Biochemist: The target is a DUF982 domain-containing protein from Pseudomonadota: MNDRMFDSPVFIKNGNNFIQEIACLEDALEFLYEWPKPRRTPIYHTAVRACQHAFQSDYPLAFAKSAFEGFARSAKVLEELAVPPAWMTSRNSGHGGKVA

The starting design is an 88-residue minibinder: MSKKKYSWKEAKKIIKKSQKKRTKKIAKKVSPKQLSAFKALVPLLDIFLEVLEEVGKESEEDTVSEDSLEEYLEYSDFLINFFKKKVQ

In silico complex, binder last:
């Protein structure tokens, strides 16, 4: 059994209609560590600690995942559809627009 | 009239009170099968309260906007609702 893998991925929107898949604690922590410093709210810090706690101990992975999902939802980047089509998880159009 | 601000201590108290109210209602109905999950929920809510206190001590802003407080309450509710959904 893979103890680091979420029971299902968390899907993150970006500004170009791409979906990023967060499948495990390592993916979640990497995403969090790249999050812009000015936008690191108490909700962000809670998600970081919950994921670190699950990474370092037997804290249940599902609750760390939920802390991350709640962060993503508050940041308005959570994709709440069940499973996005494969074309949404990669760039397949040159007409996505540039977002700074 | 709509731009109320809160101290960090006030904001934490409001969130803690909401969490206690919600978790008390859940605790009355927790079955033995759900107890493990409920025990995992509580430390997560405590982490959020700890973070709020630490951010408040180090924040350049002395106050929390009403919009931010609403966001923090929504986050607490999200975590609690996940538990309710998970235990079915």
């Amino acid at each position: 059994m893979n103890d680091r893998m979420f029971d299902s991925p968390v899907f993150i929107k970006n500004g170009n209609n791409f979906i990023q898949e967060i499948a495990c604690l390592e993916d979640a922590l990497e995403f969090l560590y790249e999050w812009p410093k000015p936008r690191r709210t108490p909700i962000y810090h809670t998600a970081v600690r919950a994921c670190q706690h699950a990474f370092q101990s037997d804290y249940p992975l599902a609750f760390a995942k939920s802390a991350f999902e709640g962060f993503a939802r508050s940041a308005k980047v959570l994709e709440e559809l069940a499973v996005p089509p494969a074309w949404m998880t990669s760039r397949n159009s040159g007409h996505g627009g540039k977002v700074a | 009239m709509s731009k109320k601000k809160y101290s960090w201590k006030e904001a934490k108290k409001i969130i803690k009170k909401s969490q206690k109210k919600r978790t008390k209602k859940i605790a009355k109905k927790v079955s033995p099968k759900q107890l493990s999950a409920f025990k995992a929920l509580v430390p997560l809510l405590d982490i959020f309260l700890e973070v709020l206190e630490e951010v408040g001590k180090e924040s350049e802003e002395d106050t929390v906007s009403e919009d931010s407080l609403e966001e923090y309450l929504e986050y607490s509710d999200f975590l609690i609702n996940f538990f309710k959904k998970k235990v079915q």

Where do they meet?

Structural biologist: The binder's second and third helices cover a mostly helical site. The target offers nonpolar patches around P42 and I43 and around F63 and A67, with charged R49 alongside. Every structure and outcome here comes from computer prediction, not from measurement.

Biochemist: Round one makes F78H and K86L in helix 3. F78 lies against target E69, G70 and R73, and K86 against A62 and F63. What happens?

Structural biologist: The pair comes out ahead in the prediction and becomes the best design so far. H78 hydrogen-bonds to target S66, G70 and R73, while L86 keeps the F63 contact. Histidine may suit those polar groups, or leucine the aromatic ring; their contributions can't be separated.

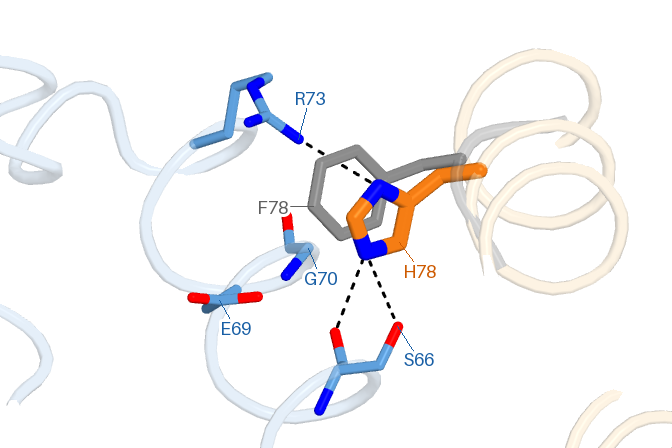
F78H beside target S66, E69, G70 and R73, with the old side chain gray, the new orange and the target blue. Each close-up shows one of several predicted models, with close polar atoms joined by dashes; the description keeps to bonds found in a majority of the models.

Biochemist: What about A40W and V55F in helix 2? A40 touches target P60 and F63 and makes a backbone hydrogen bond to Y59; V55 touches target P42.

Structural biologist: They finish about level with the best design so far and aren't kept. W40 adds packing against target Y59, and F55 against T41 and H45, but binder A37 loses target F63. Extra contact apparently isn't enough.

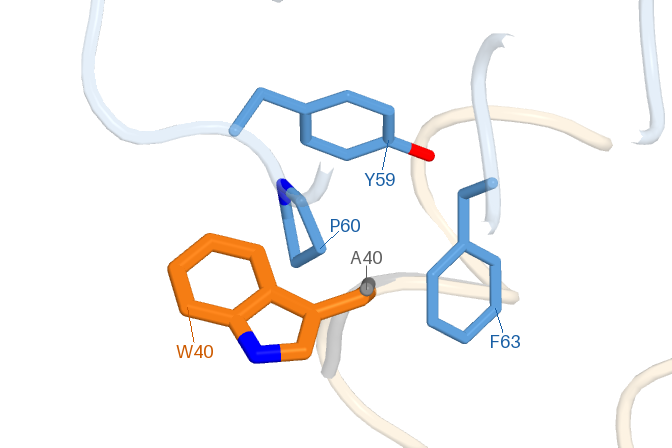
A40W with target Y59, P60 and F63.

Biochemist: And L41W with F48Y? In helix 2, L41 meets target F63, and F48 covers target P42, I43 and T46.

Structural biologist: That variant falls behind. Both new rings keep those partners, but binder A37 and L44 lose their target contacts. Added bulk may disturb neighbouring packing.

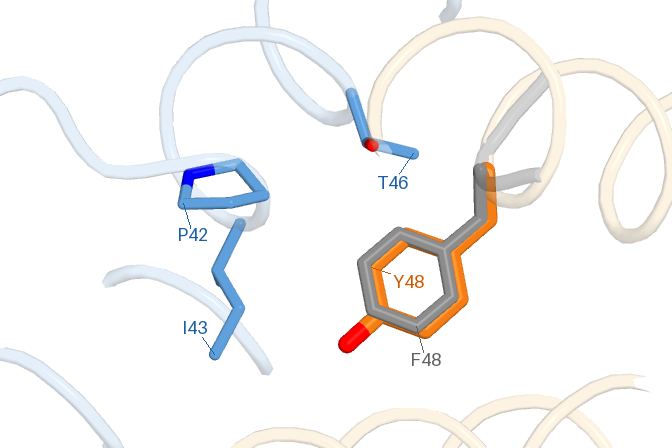
F48Y against target P42, I43 and T46.

Biochemist: Round four pairs Y75I with H78S. Y75, in helix 3, contacts target I43, T46 and G70 and hydrogen-bonds to A67's backbone; H78 bonds to target S66, G70 and R73.

Structural biologist: It comes out far behind, with no reliable placement of the binder. Losing both rings might leave that surface poorly filled, but there are no trustworthy contacts to check.

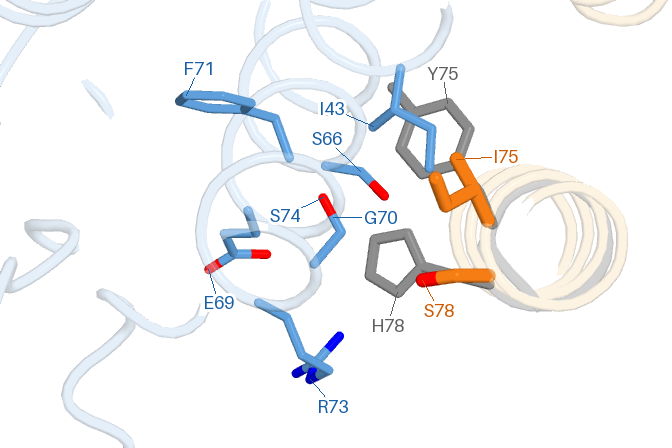
Y75I and H78S laid onto the earlier design's pose, near target I43, S66, G70 and R73.

Biochemist: How do A40R and L52I fare? A40 sits by the target's Y59–P60 loop, and L52, in helix 2, rests on target P42.

Structural biologist: The prediction puts them behind. I52 still meets target P42, while R40 bonds to the backbone of target D58 and gives up Y59 and F63. That exchange could be costly, though isoleucine's branching may also matter.

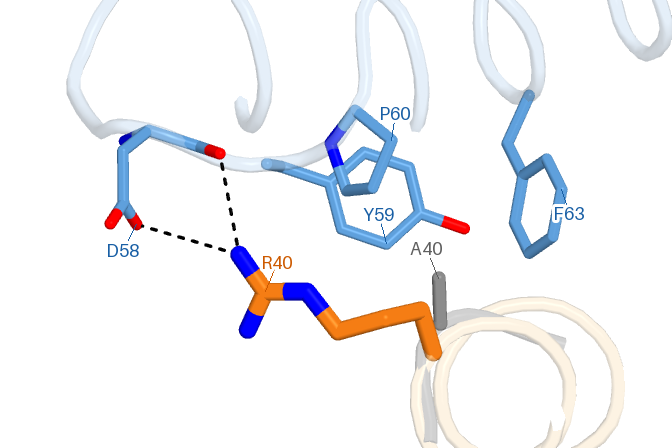
A40R near target D58, Y59, P60 and F63.

Biochemist: Suppose L41Y and L52A replace the leucines touching target F63 and P42?

Structural biologist: This design comes out behind. Y41 only grazes target P60, A52 has no stable partner, and binder A40 loses its backbone bond. Binder L44 and I47 gain contacts, but the leucines seem to fit better.

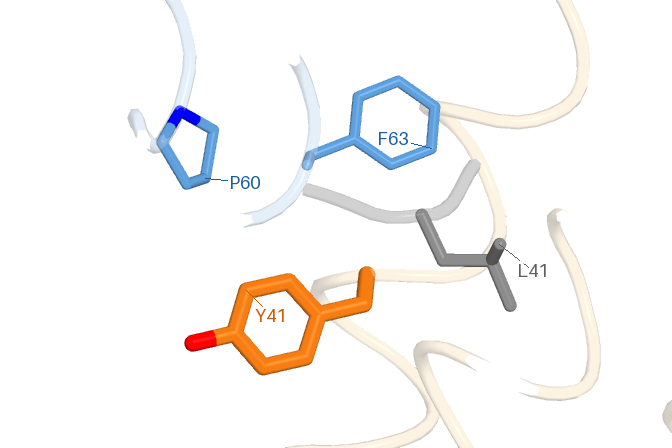
L41Y with target P60 and F63.

Biochemist: Round seven combines A40L, beside the target's loop, with F48S, replacing the ring over target P42, I43 and T46.

Structural biologist: It trails by a wide margin. L40 retains alanine's partners, whereas S48 merely brushes target T46. Lost nonpolar coverage at binder position 48 is the likelier cause, though it isn't isolated.

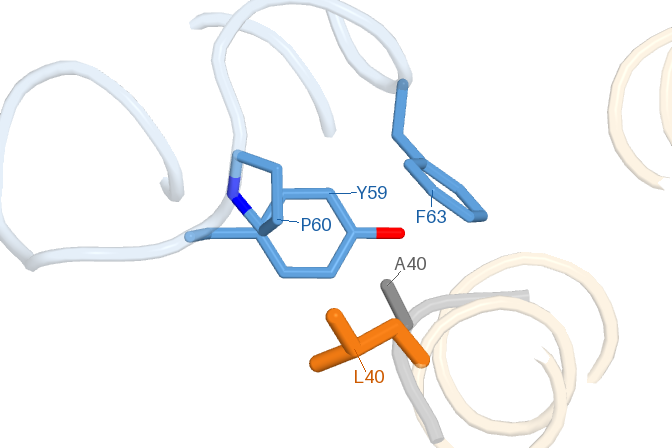
A40L beside target Y59, P60 and F63.

Biochemist: What of L52Q and L79P? L52 contacts target P42, and L79, in helix 3, contacts target A67.

Structural biologist: They land far behind, and the modelled complex is too uncertain to interpret. Proline lacks the backbone hydrogen that helices use for bonding, so it may distort helix 3; glutamine also makes a nonpolar contact site polar.

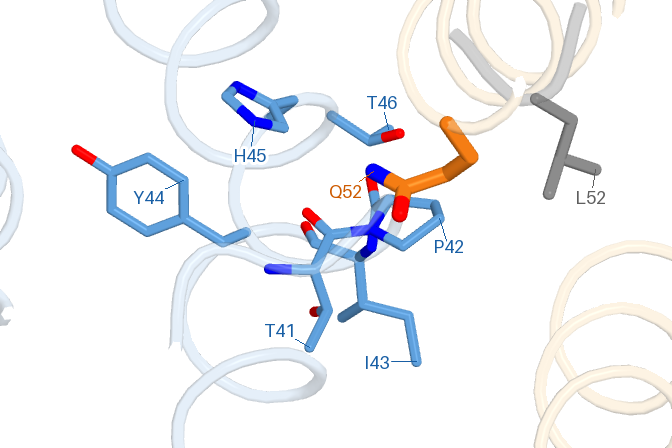
L52Q laid onto the earlier design's pose, near target P42, I43, H45 and T46.

Biochemist: Next come E50Y and Y72D. E50, in helix 2, scarcely reaches target R49; Y72, in helix 3, leans on target P42 and I43.

Structural biologist: The prediction hardly moves, so neither is kept. Y50 lies against target R49, which loses its salt bridge to binder E54, and D72 just skims target I43. Either Y72's ring is dispensable or the changes offset each other.

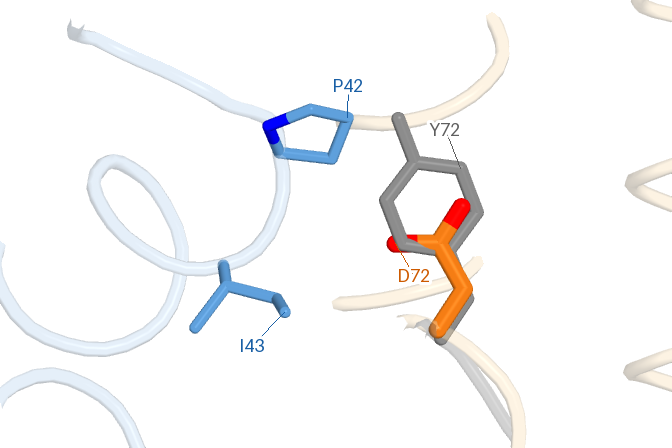
Y72D with target P42 and I43.

Biochemist: And Y72K with L79H, changing the residues on target P42 and I43 and on A67?

Structural biologist: That pair comes out far behind. K72 hardly touches target P42. H79 contacts target F63, S66 and A67 and hydrogen-bonds to S66, but binder A40 loses its backbone bond. Burying a polar ring may cost more than its new bond repays.

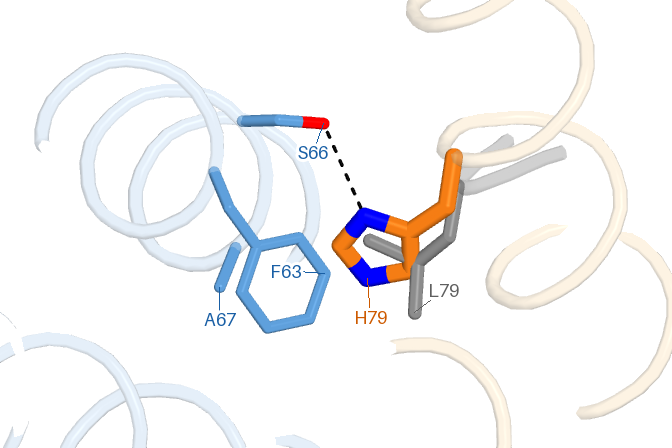
L79H among target F63, S66 and A67.

Biochemist: Round eleven tries Y75F and H78A, removing the groups that bond to target A67 and to S66, G70 and R73.

Structural biologist: It's roughly a tie, and the best design so far stands. F75 packs against target I43, T46, A67 and G70, while A78 makes only glancing contact. Those hydrogen bonds appear dispensable, which suggests round four suffered from losing the ring at binder position 75.

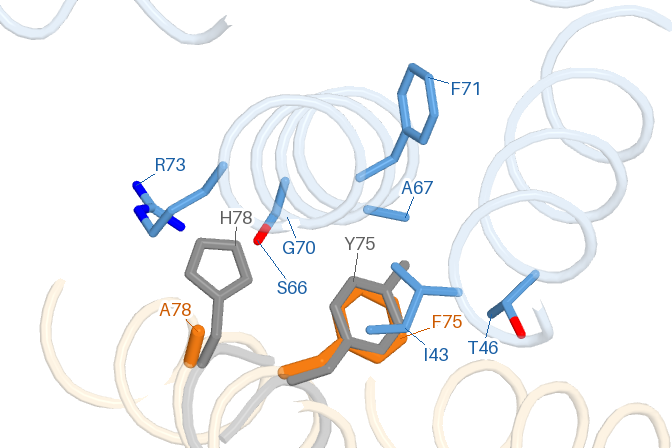
Y75F and H78A near target I43, T46, S66, A67, G70 and R73.

Biochemist: What about K20N in helix 1 and P43F in helix 2? Neither original residue touches the target consistently.

Structural biologist: They come out ahead in the prediction, and both are carried forward. F43 reaches target H53 and Y59, and binder E50 gains a salt bridge to target R49, although L79 loses target A67. N20 makes no stable contact, so P43F probably matters more, through aromatic packing or removal of a helical proline.

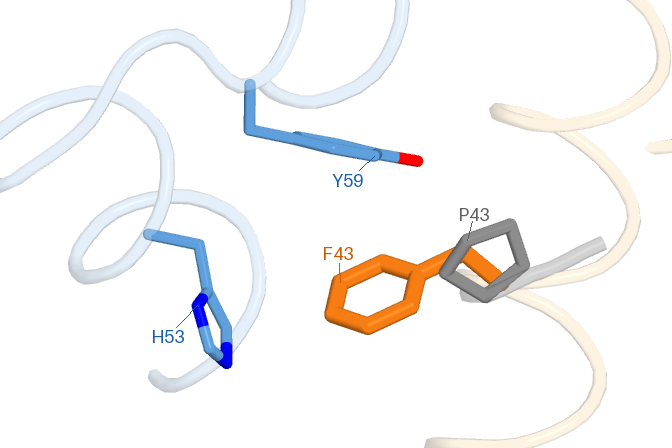
P43F beside target H53 and Y59.

Biochemist: On that background, E54Q alters helix 2's salt bridge to target R49, and Y75D replaces the ring on target I43, T46 and G70.

Structural biologist: The result falls behind. Q54 has no lasting contact; D75 keeps target I43 and bonds to S74 but leaves T46 and G70. A small charged group probably replaces the ring poorly, and the lost bridge may contribute.

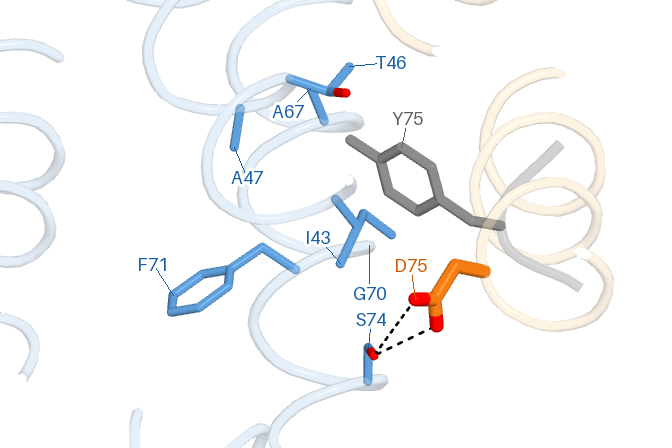
Y75D near target I43, T46, G70 and S74.

Biochemist: How about A40S and F48L? A40 now packs against target Y59, P60 and F63, and F48 against P42, I43 and T46.

Structural biologist: They come out about even and aren't adopted. S40 preserves alanine's contacts, while L48 keeps only target P42. Leucine may supply enough nonpolar bulk at binder position 48, where serine offers little.

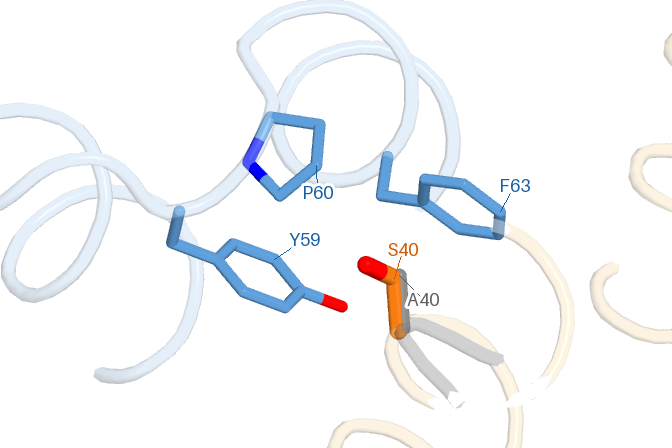
A40S with target Y59, P60 and F63.

Biochemist: Round fifteen makes V51D and Y75F. V51, in helix 2, touches target P42, H45 and R49; Y75 bonds to target A67.

Structural biologist: There's little change, so the best design so far stays. D51 hydrogen-bonds to target T46 and forms a salt bridge with R49, while F75 retains the ring's packing. Binder E54 loses its own bridge, so one charge pair may simply replace another.

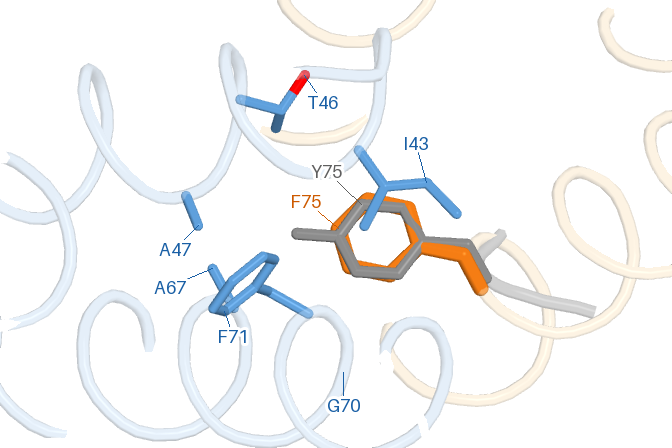
Y75F among target I43, T46, A67 and G70.

Biochemist: And Y72L with Y75F, changing the tyrosine on target P42 and I43 and the one bonded to A67?

Structural biologist: The prediction is about level, and neither mutation is kept. L72 holds the same partners and F75 packs against target A67, though binder E71 loses target I43 and S74. Nonpolar packing seems sufficient at both positions.

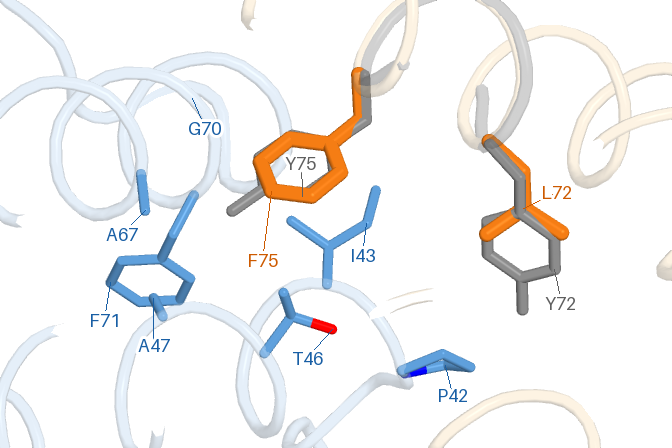
Y75F and Y72L near target P42, I43, T46, A67 and G70.

Biochemist: Which design is best overall?

Structural biologist: The one from round twelve, carrying K20N, P43F, F78H and K86L. It comes out far ahead of the start, with a confidently predicted interface: MSKKKYSWKEAKKIIKKSQNKRTKKIAKKVSPKQLSAFKALVFLLDIFLEVLEEVGKESEEDTVSEDSLEEYLEYSDHLINFFKKLVQ

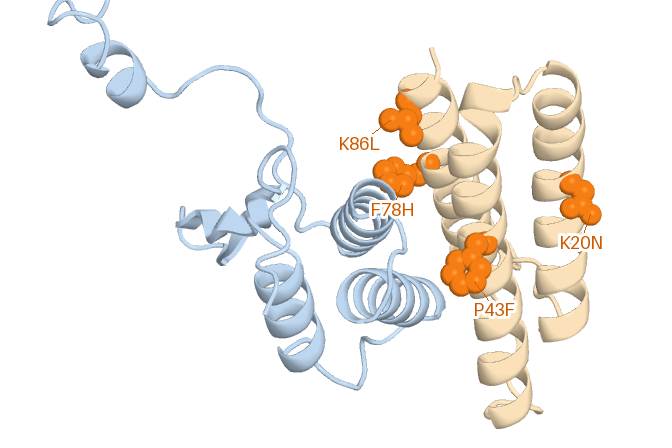
The final complex, with the target pale blue, the binder pale orange and side chains that differ from the start as orange spheres.

Biochemist: So what does this target want from a binder?

Structural biologist: The predictions favor broad nonpolar coverage from two helices, though paired mutations make individual preferences tentative. Around target P42 and I43, that means phenylalanine or leucine at binder position 48, leucine at 52, and tyrosine or phenylalanine at 75. Near target F63 and A67, it means binder leucines at 41, 44, 79 and 86, with binder F43 extending coverage to target H53 and Y59.

Target R49 pairs with an acidic side chain at binder position 50, 51 or 54. Binder positions 72 and 78 look more permissive, as does 40 when its backbone bond survives. The predictions argue against designs with bulky aromatics at 41, serine at 48, no ring at 75, or proline or histidine at 79.